Editing a minibinder against a DUF7480 domain-containing protein

The target is a DUF7480 domain-containing protein from Erwiniaceae.

Target sequence: MKNNKRDSRAMRKLSSAALIIASTMLAGCAHQQAGQSQVYRTYAKVVANKVCITLPHLHSGEKLFSIYISERGNPDRFIIRQYPWQKGKYQAAVAGKCVNDFNFPYVIGRGYDVAIQVADPAVATISGATQGRVYSGAFALWRAGQKLHVVPVI

Starting binder: DNDFYRLSASESLRRARAILRRYGVIDPDDLESALVVISKDGRDAIVFYEARSGGRRSQRALRVRLRQ

This is the structural model for those sequences.
């Protein structure tokens, strides 16, 4: 649901940083059919009874740059980590492969926002600044019996 | 264990406008939202931002060295 010309900005000012990123990065759908949006989504699933976040449709040469994970409703429960960003040590961004989430301590029954920056080091840096694409997504974590479930949200 | 600390929503937007203007990355008036994180030593920032221009949305991130 998106009323961005109405109250989207006010909601953004009232939200935690994690909610602001999730709301805006998940394409709020205010401009339905905006066409060529440059908003890319993470996909979360369960692999080996753990949360697995993957990045579809990666561009050639892109490497993992940073990851942000935040618990909804709990602004103090977050990580922001940088992957190695040095020639010879880059972390490849491989489609379908679980990204390193640094063993984030997810809690069953809670929701999470994720933002992952990828960049091609050969072309990303101008004047000492590095620009990259962002993948974003949100999900909730549930358990039914012994089985862990990841459900997309928003 | 974080590599960065996170600014509030209002501080993120204000700081992102300043950084993005300084680097000429986007027109600051196109900025819709931002999250700014600062390295523990205060020397680096990552600006996660969403911009809208001509009806198109984009989500990008810019890492910059902050001046000391």
């Amino acid at each position: 649901m998106k009323n961005n010309k109405r109250d989207s900005r006010a909601m953004r000012k009232l939200s935690s940083a994690a909610l602001i990123i999730a709301s805006t990065m998940l394409a709020g759908c205010a401009h339905q059919q905006a066409g060529q949006s440059q908003v890319y989504r993470t996909y979360a699933k369960v692999v080996a009874n753990k949360v697995c976040i993957t990045l579809p449709h990666l561009h050639s040469g892109e490497k993992l740059f940073s990851i942000y994970i935040s618990e909804r409703g709990n602004p103090d429960r977050f990580i922001i980590r940088q992957y190695p960003w040095q020639k010879g040590k880059y972390q490849a961004a491989v489609a379908g492969k679980c990204v390193n989430d640094f063993n984030f301590p997810y809690v069953i029954g809670r929701g999470y926002d994720v933002a992952i920056q990828v960049a091609d080091p050969a072309v990303a840096t101008i004047s000492g600044a590095t620009q990259g694409r962002v993948y974003s997504g949100a999900f909730a974590l549930w358990r039914a019996g012994q089985k862990l479930h990841v459900v997309p949200v928003i | 264990d974080n590599d960065f600390y996170r600014l509030s929503a209002s501080e993120s937007l204000r700081r992102a406008r300043a950084i993005l203007r300084r680097y000429g990355v986007i027109d600051p008036d196109d900025l819709e939202s931002a999250l700014v994180v600062i390295s523990k030593d205060g020397r680096d920032a990552i600006v996660f931002y969403e911009a809208r221009s001509g009806g198109r949305r984009s989500q990008r991130a810019l890492r910059v060295r902050l001046r000391q």

All structures and outcomes described here are computed predictions, with no experimental measurement behind them.

1. What do Val37Phe and Ala61Ser do to the starting binder? The pair is predicted to be tolerated, with no clear gain. Phe37 keeps valine's contact with target Ile80 and also reaches target Tyr68. Ser61 keeps alanine's contacts with target Gln117 and Gly132 and adds hydrogen bonds to both. These additions bring no evident benefit, so the starting binder remains the parent sequence, the best design so far and the basis for the next variant.

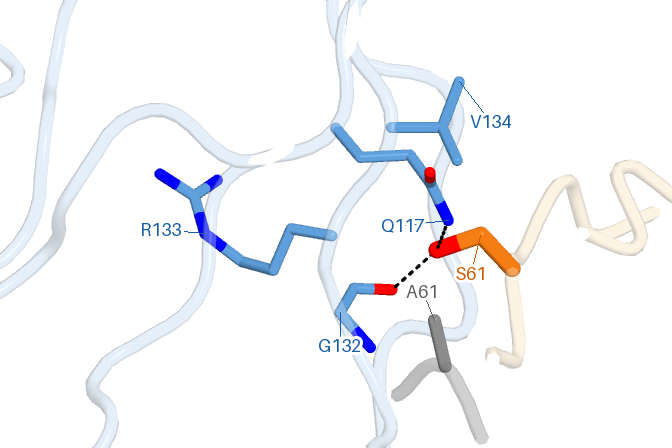
Binder edit Ala61Ser, with the old side chain in gray, the new one in orange, and target Gln117, Gly132, Arg133 and Val134 in blue. Here and below, any dashes link polar atoms that lie close in one sampled model; the description keeps to bonds found in a majority of the models.

2. How does the binder respond to Asp3Val with Ala61Asp? The variant is computed to be highly unfavorable. In the parent sequence, Asp3 forms a salt bridge with target Arg81, and Ala61 lies against target Gln117. The variant cannot be placed reliably, so its contacts are unknown. Losing the salt bridge or forcing a charge into a tight space could each be responsible.

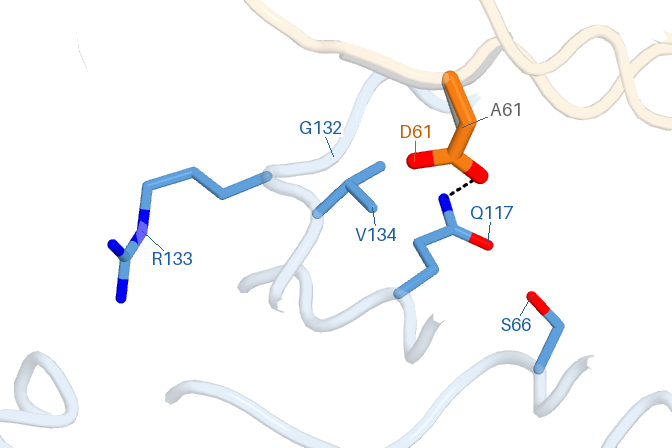
Ala61Asp among target Ser66, Gln117, Gly132 and Val134.

3. What follows from Asp29Ala and Arg63Ser? Predicted affinity increases, and this variant becomes the parent sequence. Binder position 63, on the fourth strand, keeps its backbone hydrogen bond to target Thr130, while its side chain trades a hydrogen bond to target Gln82 for one to target Gln117. Binder loop position 29 has no lasting target contact in either form. A short serine may be easier to hold in place than a flexible arginine, but neither edit is tested alone.

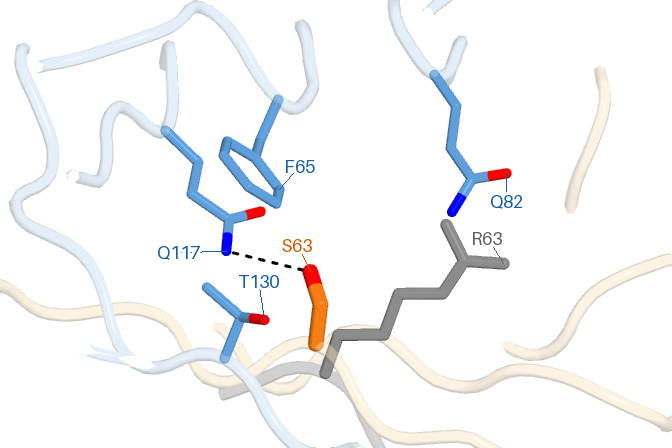
Arg63Ser with target Phe65, Gln82, Gln117 and Thr130.

4. What happens with Leu35Arg and Arg60Leu? Together they are predicted to be severely damaging. Binder Leu35, on the second strand, rests against target Tyr68, while binder Arg60 only skims the target from Gln131 to Val134. No trustworthy complex emerges for the variant. Putting a charge at a hydrophobic contact is a plausible cause, though the edit at position 60 may contribute.

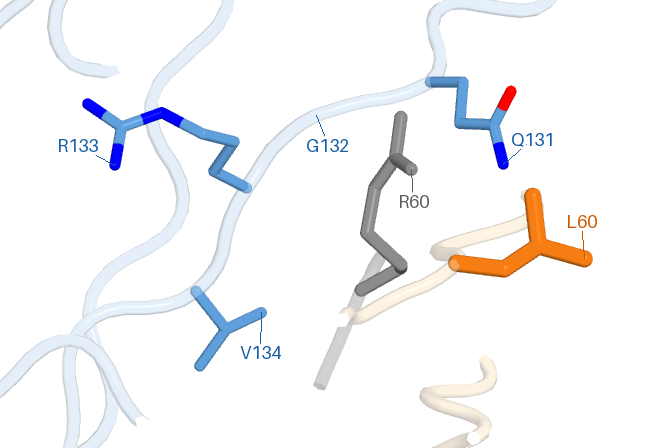
Arg60Leu overlaid on the parent complex, beside target Gln131 through Val134.

5. How does Phe48His fare on the binder's third strand? This variant is predicted to bind more weakly. Phe48 contacts target Ala115, whereas histidine only grazes target Met25 and Ser66. Binder Arg6 gains a contact with target Ile80, without making up the difference. The smaller, more polar ring probably suits this nonpolar spot less well.

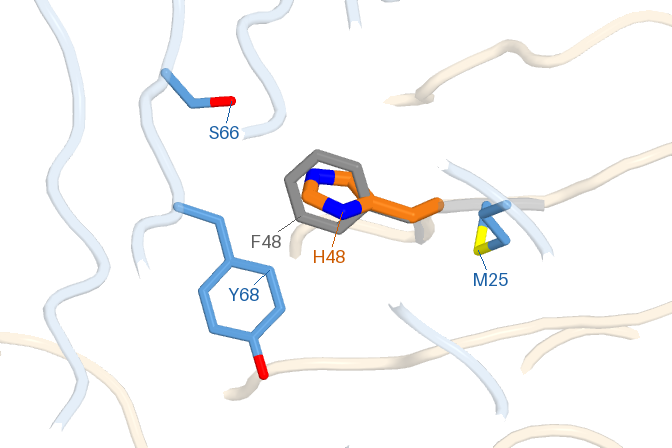
Phe48His near target Met25, Ser66 and Tyr68, with the parent binder overlaid on the variant complex.

6. What is the effect of Tyr49Phe? Predicted affinity is essentially unchanged, and the edit is not kept. Removing the hydroxyl removes a hydrogen bond to target Gln131, but binder Arg60 now bonds to that residue, and binder Gln59 pairs with the backbone of target Gln38. These replacements may explain why the hydroxyl is dispensable.

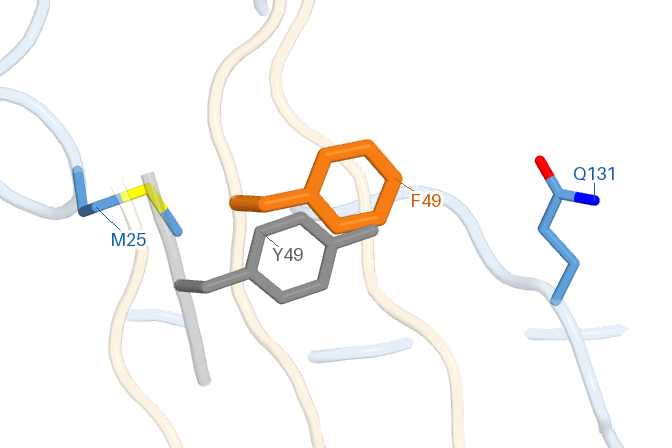
Tyr49Phe with target Met25 and Gln131.

7. What does Ala61Leu do by itself? It is computed to be strongly unfavorable. Binder Ala61 fits against target Gln117 while its backbone hydrogen-bonds to that of target Gly132. With leucine, the binder has no dependable placement on the target. The likely reason is that paired backbones sit close together here and leave too little room for a bulky, branched side chain.

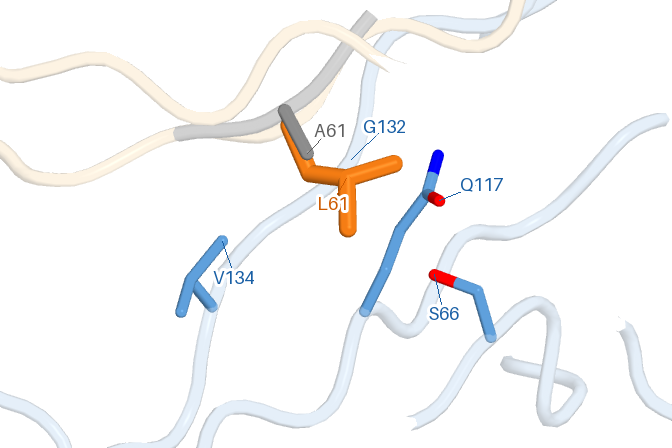
Ala61Leu overlaid on the parent complex, among target Ser66, Gln117, Gly132 and Val134.

8. How do Phe4Thr and Ala34Trp compare with the parent sequence? Predicted affinity decreases sharply. Phe4, on the binder's first strand, lies across target Ile80 and Gln82; threonine gives up that packing for a hydrogen bond to the Ile80 backbone. Binder Asn2 also loses contacts with target Phe78 and Ile80. Binder position 34 has no stable target contact before or after. The missing ring is a reasonable suspect, although tryptophan could also disturb the binder's fold.

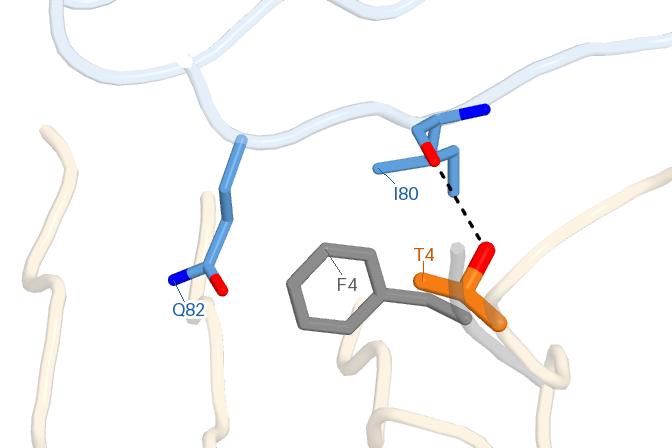
Phe4Thr beside target Ile80 and Gln82.

9. Where do Arg52His and Arg57Lys leave the design? They are predicted to be tolerated, and the parent sequence stands. Neither residue at binder position 52 engages the target consistently. Binder Arg57 contacts target Ser37 and pairs with the backbone of target Gln38, while lysine merely brushes Ser37. This suggests that the hold of position 57 on that target loop contributes little.

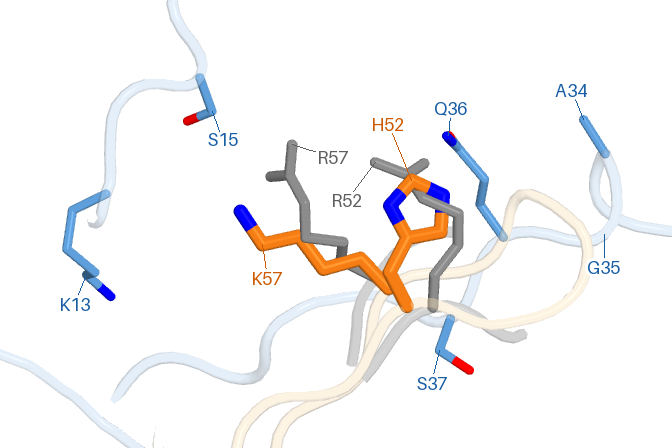
Arg57Lys and Arg52His with target Lys13, Ser15 and Ala34 through Ser37.

10. What comes of Glu50Gln? The variant is predicted to bind more tightly and becomes the parent sequence. Position 50, on the binder's third strand, makes no persistent target contact as either residue, but binder Asn2 and Phe48 both gain packing against target Ile80. Removing the negative charge may help the binder settle there, though no direct contact of the edited residue explains the gain.

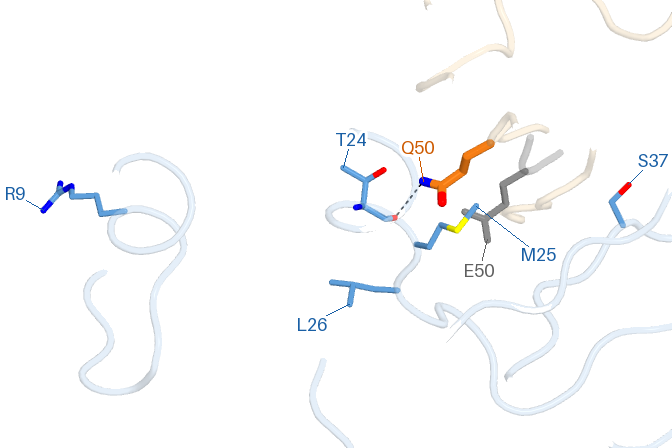
Glu50Gln with target Arg9, Thr24, Met25, Leu26 and Ser37.

11. How does the fourth strand take Val64Ala? The edit is computed to be unfavorable. Alanine still touches target Ala129, as valine does, and binder Val25 and Leu62 gain contacts with target Gln131 and Thr130, respectively. However, binder Asn2 and Phe48 lose their packing against target Ile80. Valine's larger nonpolar surface may help seat the binder as a whole.

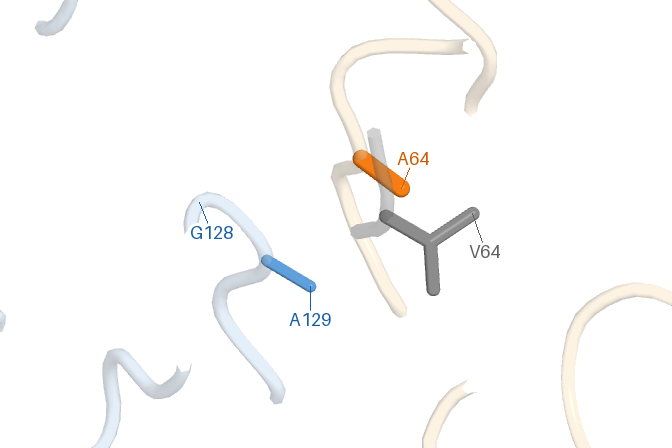
Val64Ala beside target Gly128 and Ala129.

12. What if Val37Phe is paired with Ile46Val? Predicted affinity stays about level, so neither edit is carried forward. Phe37 again spans target Tyr68 and Ile80. Val46 sits against target Ser66, which isoleucine only grazes, and binder Phe48 exchanges target Ile80 for target Gln117 and Val134. Both variants with Phe37 suggest that there is room for a ring, but no clear reward for it.

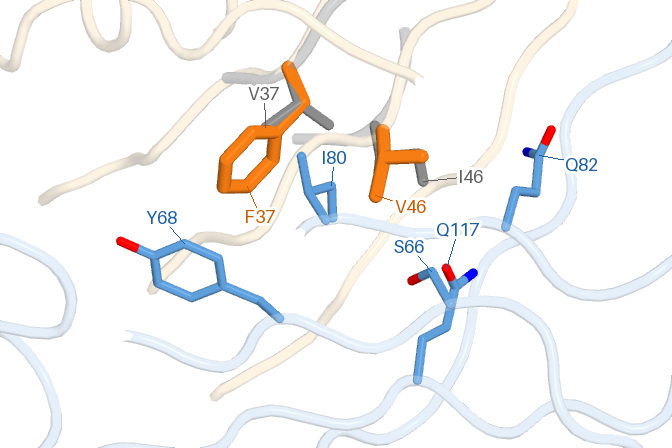
Ile46Val and Val37Phe with target Ser66, Tyr68, Ile80, Gln82 and Gln117.

13. What does Arg56Lys change? It is predicted to be tolerated without advantage, and the parent sequence is retained. Lysine preserves the positive charge and the contact with target Gln36, and also reaches target Gln38. Either long, basic side chain seems to suit this polar loop.

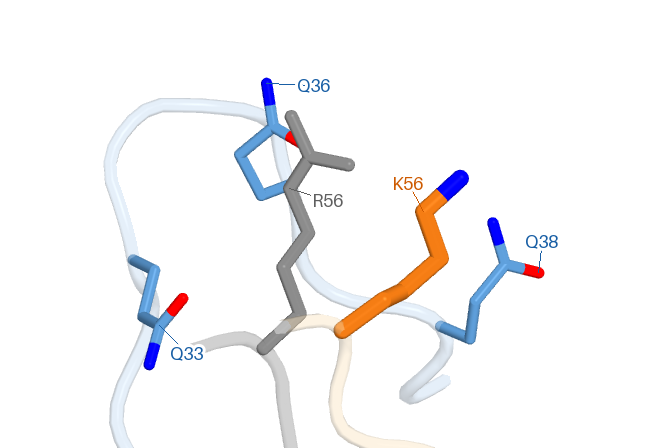
Arg56Lys near target Gln33, Gln36 and Gln38.

14. How does Ala34Val with Ala61His turn out? The variant is predicted to bind far more weakly. Val34, like alanine, forms no regular contact with the target. His61 keeps the backbone bond to target Gly132 and adds contacts that include target Val118, Arg133 and Val134. Meanwhile, binder Asn2 and Phe48 lose packing against target Ile80, and Phe48 also leaves target Ala115. Histidine may wedge the interface apart, which would fit the Ala61Leu result, but Val34 could share the blame.

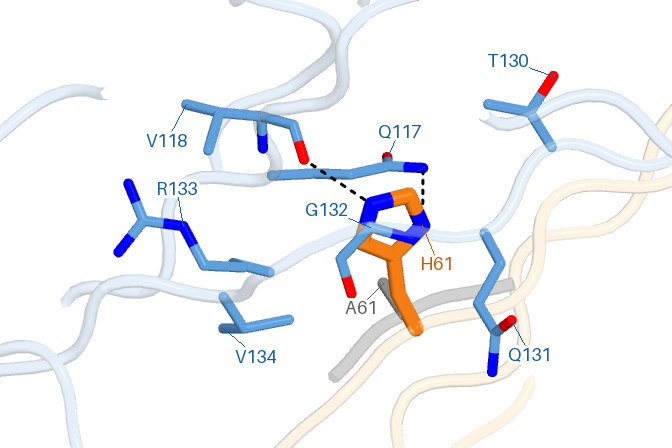
Ala61His among target Gln117, Val118 and Thr130 through Val134.

15. What happens when Phe4Leu is the only edit? Predicted affinity decreases steeply. Leucine still meets target Ile80 and Gln82 and adds target Arg81, but the binder moves on the target. Binder Asp1 loses its hydrogen bond to Arg81, and binder Asn2 and Phe48 lose their packing against Ile80. Hydrophobic character alone appears insufficient; the flat phenyl ring may set how this end of the binder sits.

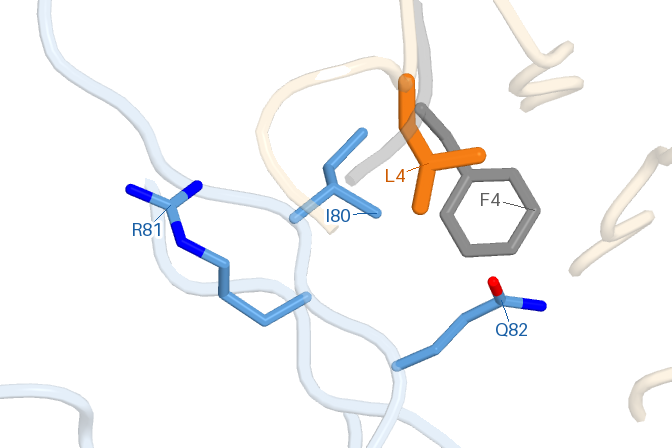
Phe4Leu with target Ile80, Arg81 and Gln82.

16. What about Phe4Trp together with Phe48Leu? The combination is predicted to be very damaging. Trp4 retains the contacts with target Ile80 and Gln82. Leu48 gives up phenylalanine's contacts with target Ile80 and Ala115 for glancing ones with target Ile21, Tyr68 and Val134, and binder Asn2 also loses packing against Ile80. Leucine may underfill its site, or tryptophan may be too large for its own; this variant cannot separate the two.

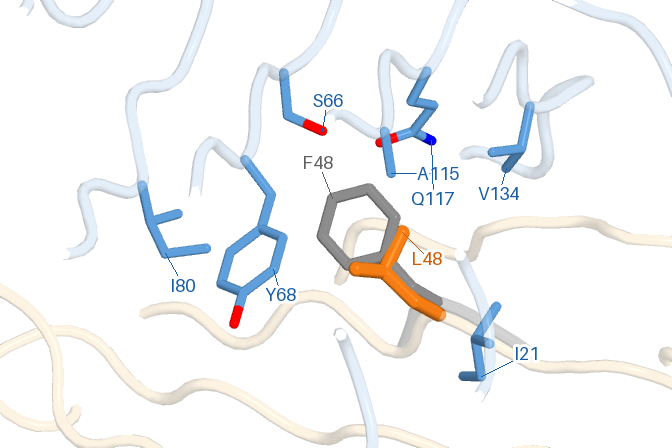
Phe48Leu among target Ile21, Tyr68, Ile80, Ala115 and Val134.

17. How does the binder loop edit Val25Gln fare? It is computed to be unfavorable. Valine has only a faint contact with target Gln131, and glutamine a faint one with target Ile126. Binder Tyr49 gains packing against Gln131, but binder Asp1 loses its bond to target Arg81, and binder Asn2 and Phe48 their packing against target Ile80. The effect seems indirect, and the local contacts do not explain it.

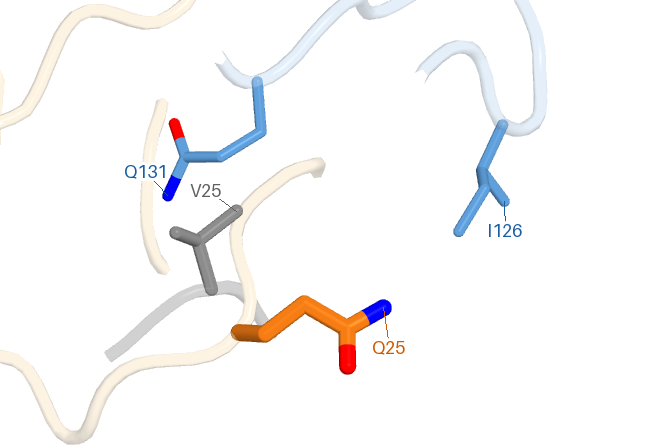
Val25Gln near target Ile126 and Gln131.

18. What results from Asp1Pro and Phe4Met? This variant is predicted to bind more weakly. Pro1 lacks the backbone hydrogen bond that Asp1 makes to target Arg81. Met4 keeps the contacts with target Ile80 and Gln82, yet binder Asn2 and Phe48 again lose packing against Ile80. A flexible chain may be an imperfect substitute for the ring, though each edit's share is unknown.

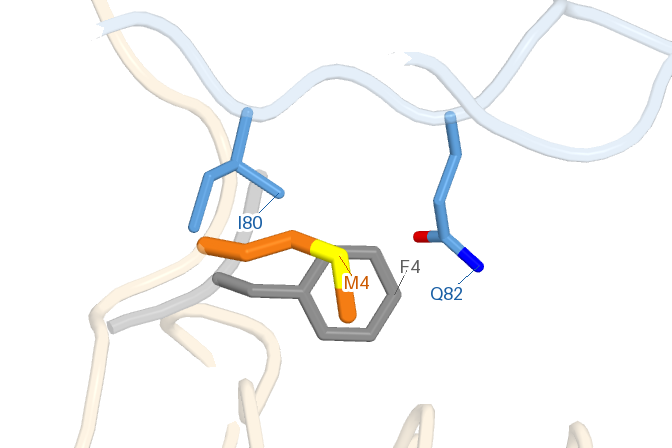
Phe4Met beside target Ile80 and Gln82.

The best design overall is variant 10, which carries Asp29Ala, Glu50Gln and Arg63Ser. It is computed to be far more favorable than the starting binder, and its interface is predicted with confidence.

Final binder: DNDFYRLSASESLRRARAILRRYGVIDPADLESALVVISKDGRDAIVFYQARSGGRRSQRALSVRLRQ

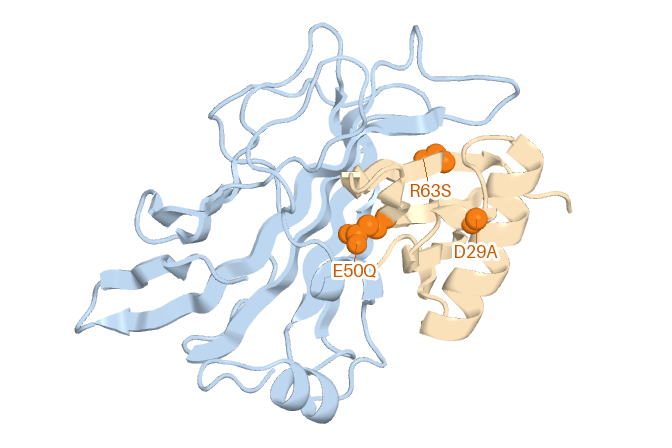
The whole final complex, with the target in pale blue, the binder in pale orange and the side chains that differ from the start as orange spheres.

What does this target want from a binder? The predictions favor backbone hydrogen bonding along two target strands: binder Asp3 pairs with target Ile80, while binder Gln59, Ala61 and Ser63 pair with target Val134, Gly132 and Thr130. They also favor nonpolar cover over target Ile80, Tyr68 and Ala115, supplied by binder Phe4, Leu35, Val37 and Phe48. Phenylalanine fares best among the residues tried at binder positions 4 and 48, and position 37 accepts valine or phenylalanine. Alongside these, binder Asp3 forms a salt bridge with target Arg81, and binder Arg6 a hydrogen bond with target Tyr68, though neither is tested in isolation.

Elsewhere in the binder, the predictions favor a small residue, alanine or serine, at 61, valine over alanine at 64, and neutral glutamine over glutamate at 50. Serine at 63 is supported only together with alanine at 29. Conservative edits at 49, 56 and 57 are predicted to be tolerated. The predictions argue against bulk at 61, replacing Phe4 or Phe48, and glutamine at 25, and less certainly against a charge at 35 or 61. Extra contacts at an edited residue are a poor guide by themselves, since the modelled fit of the whole interface appears to matter more.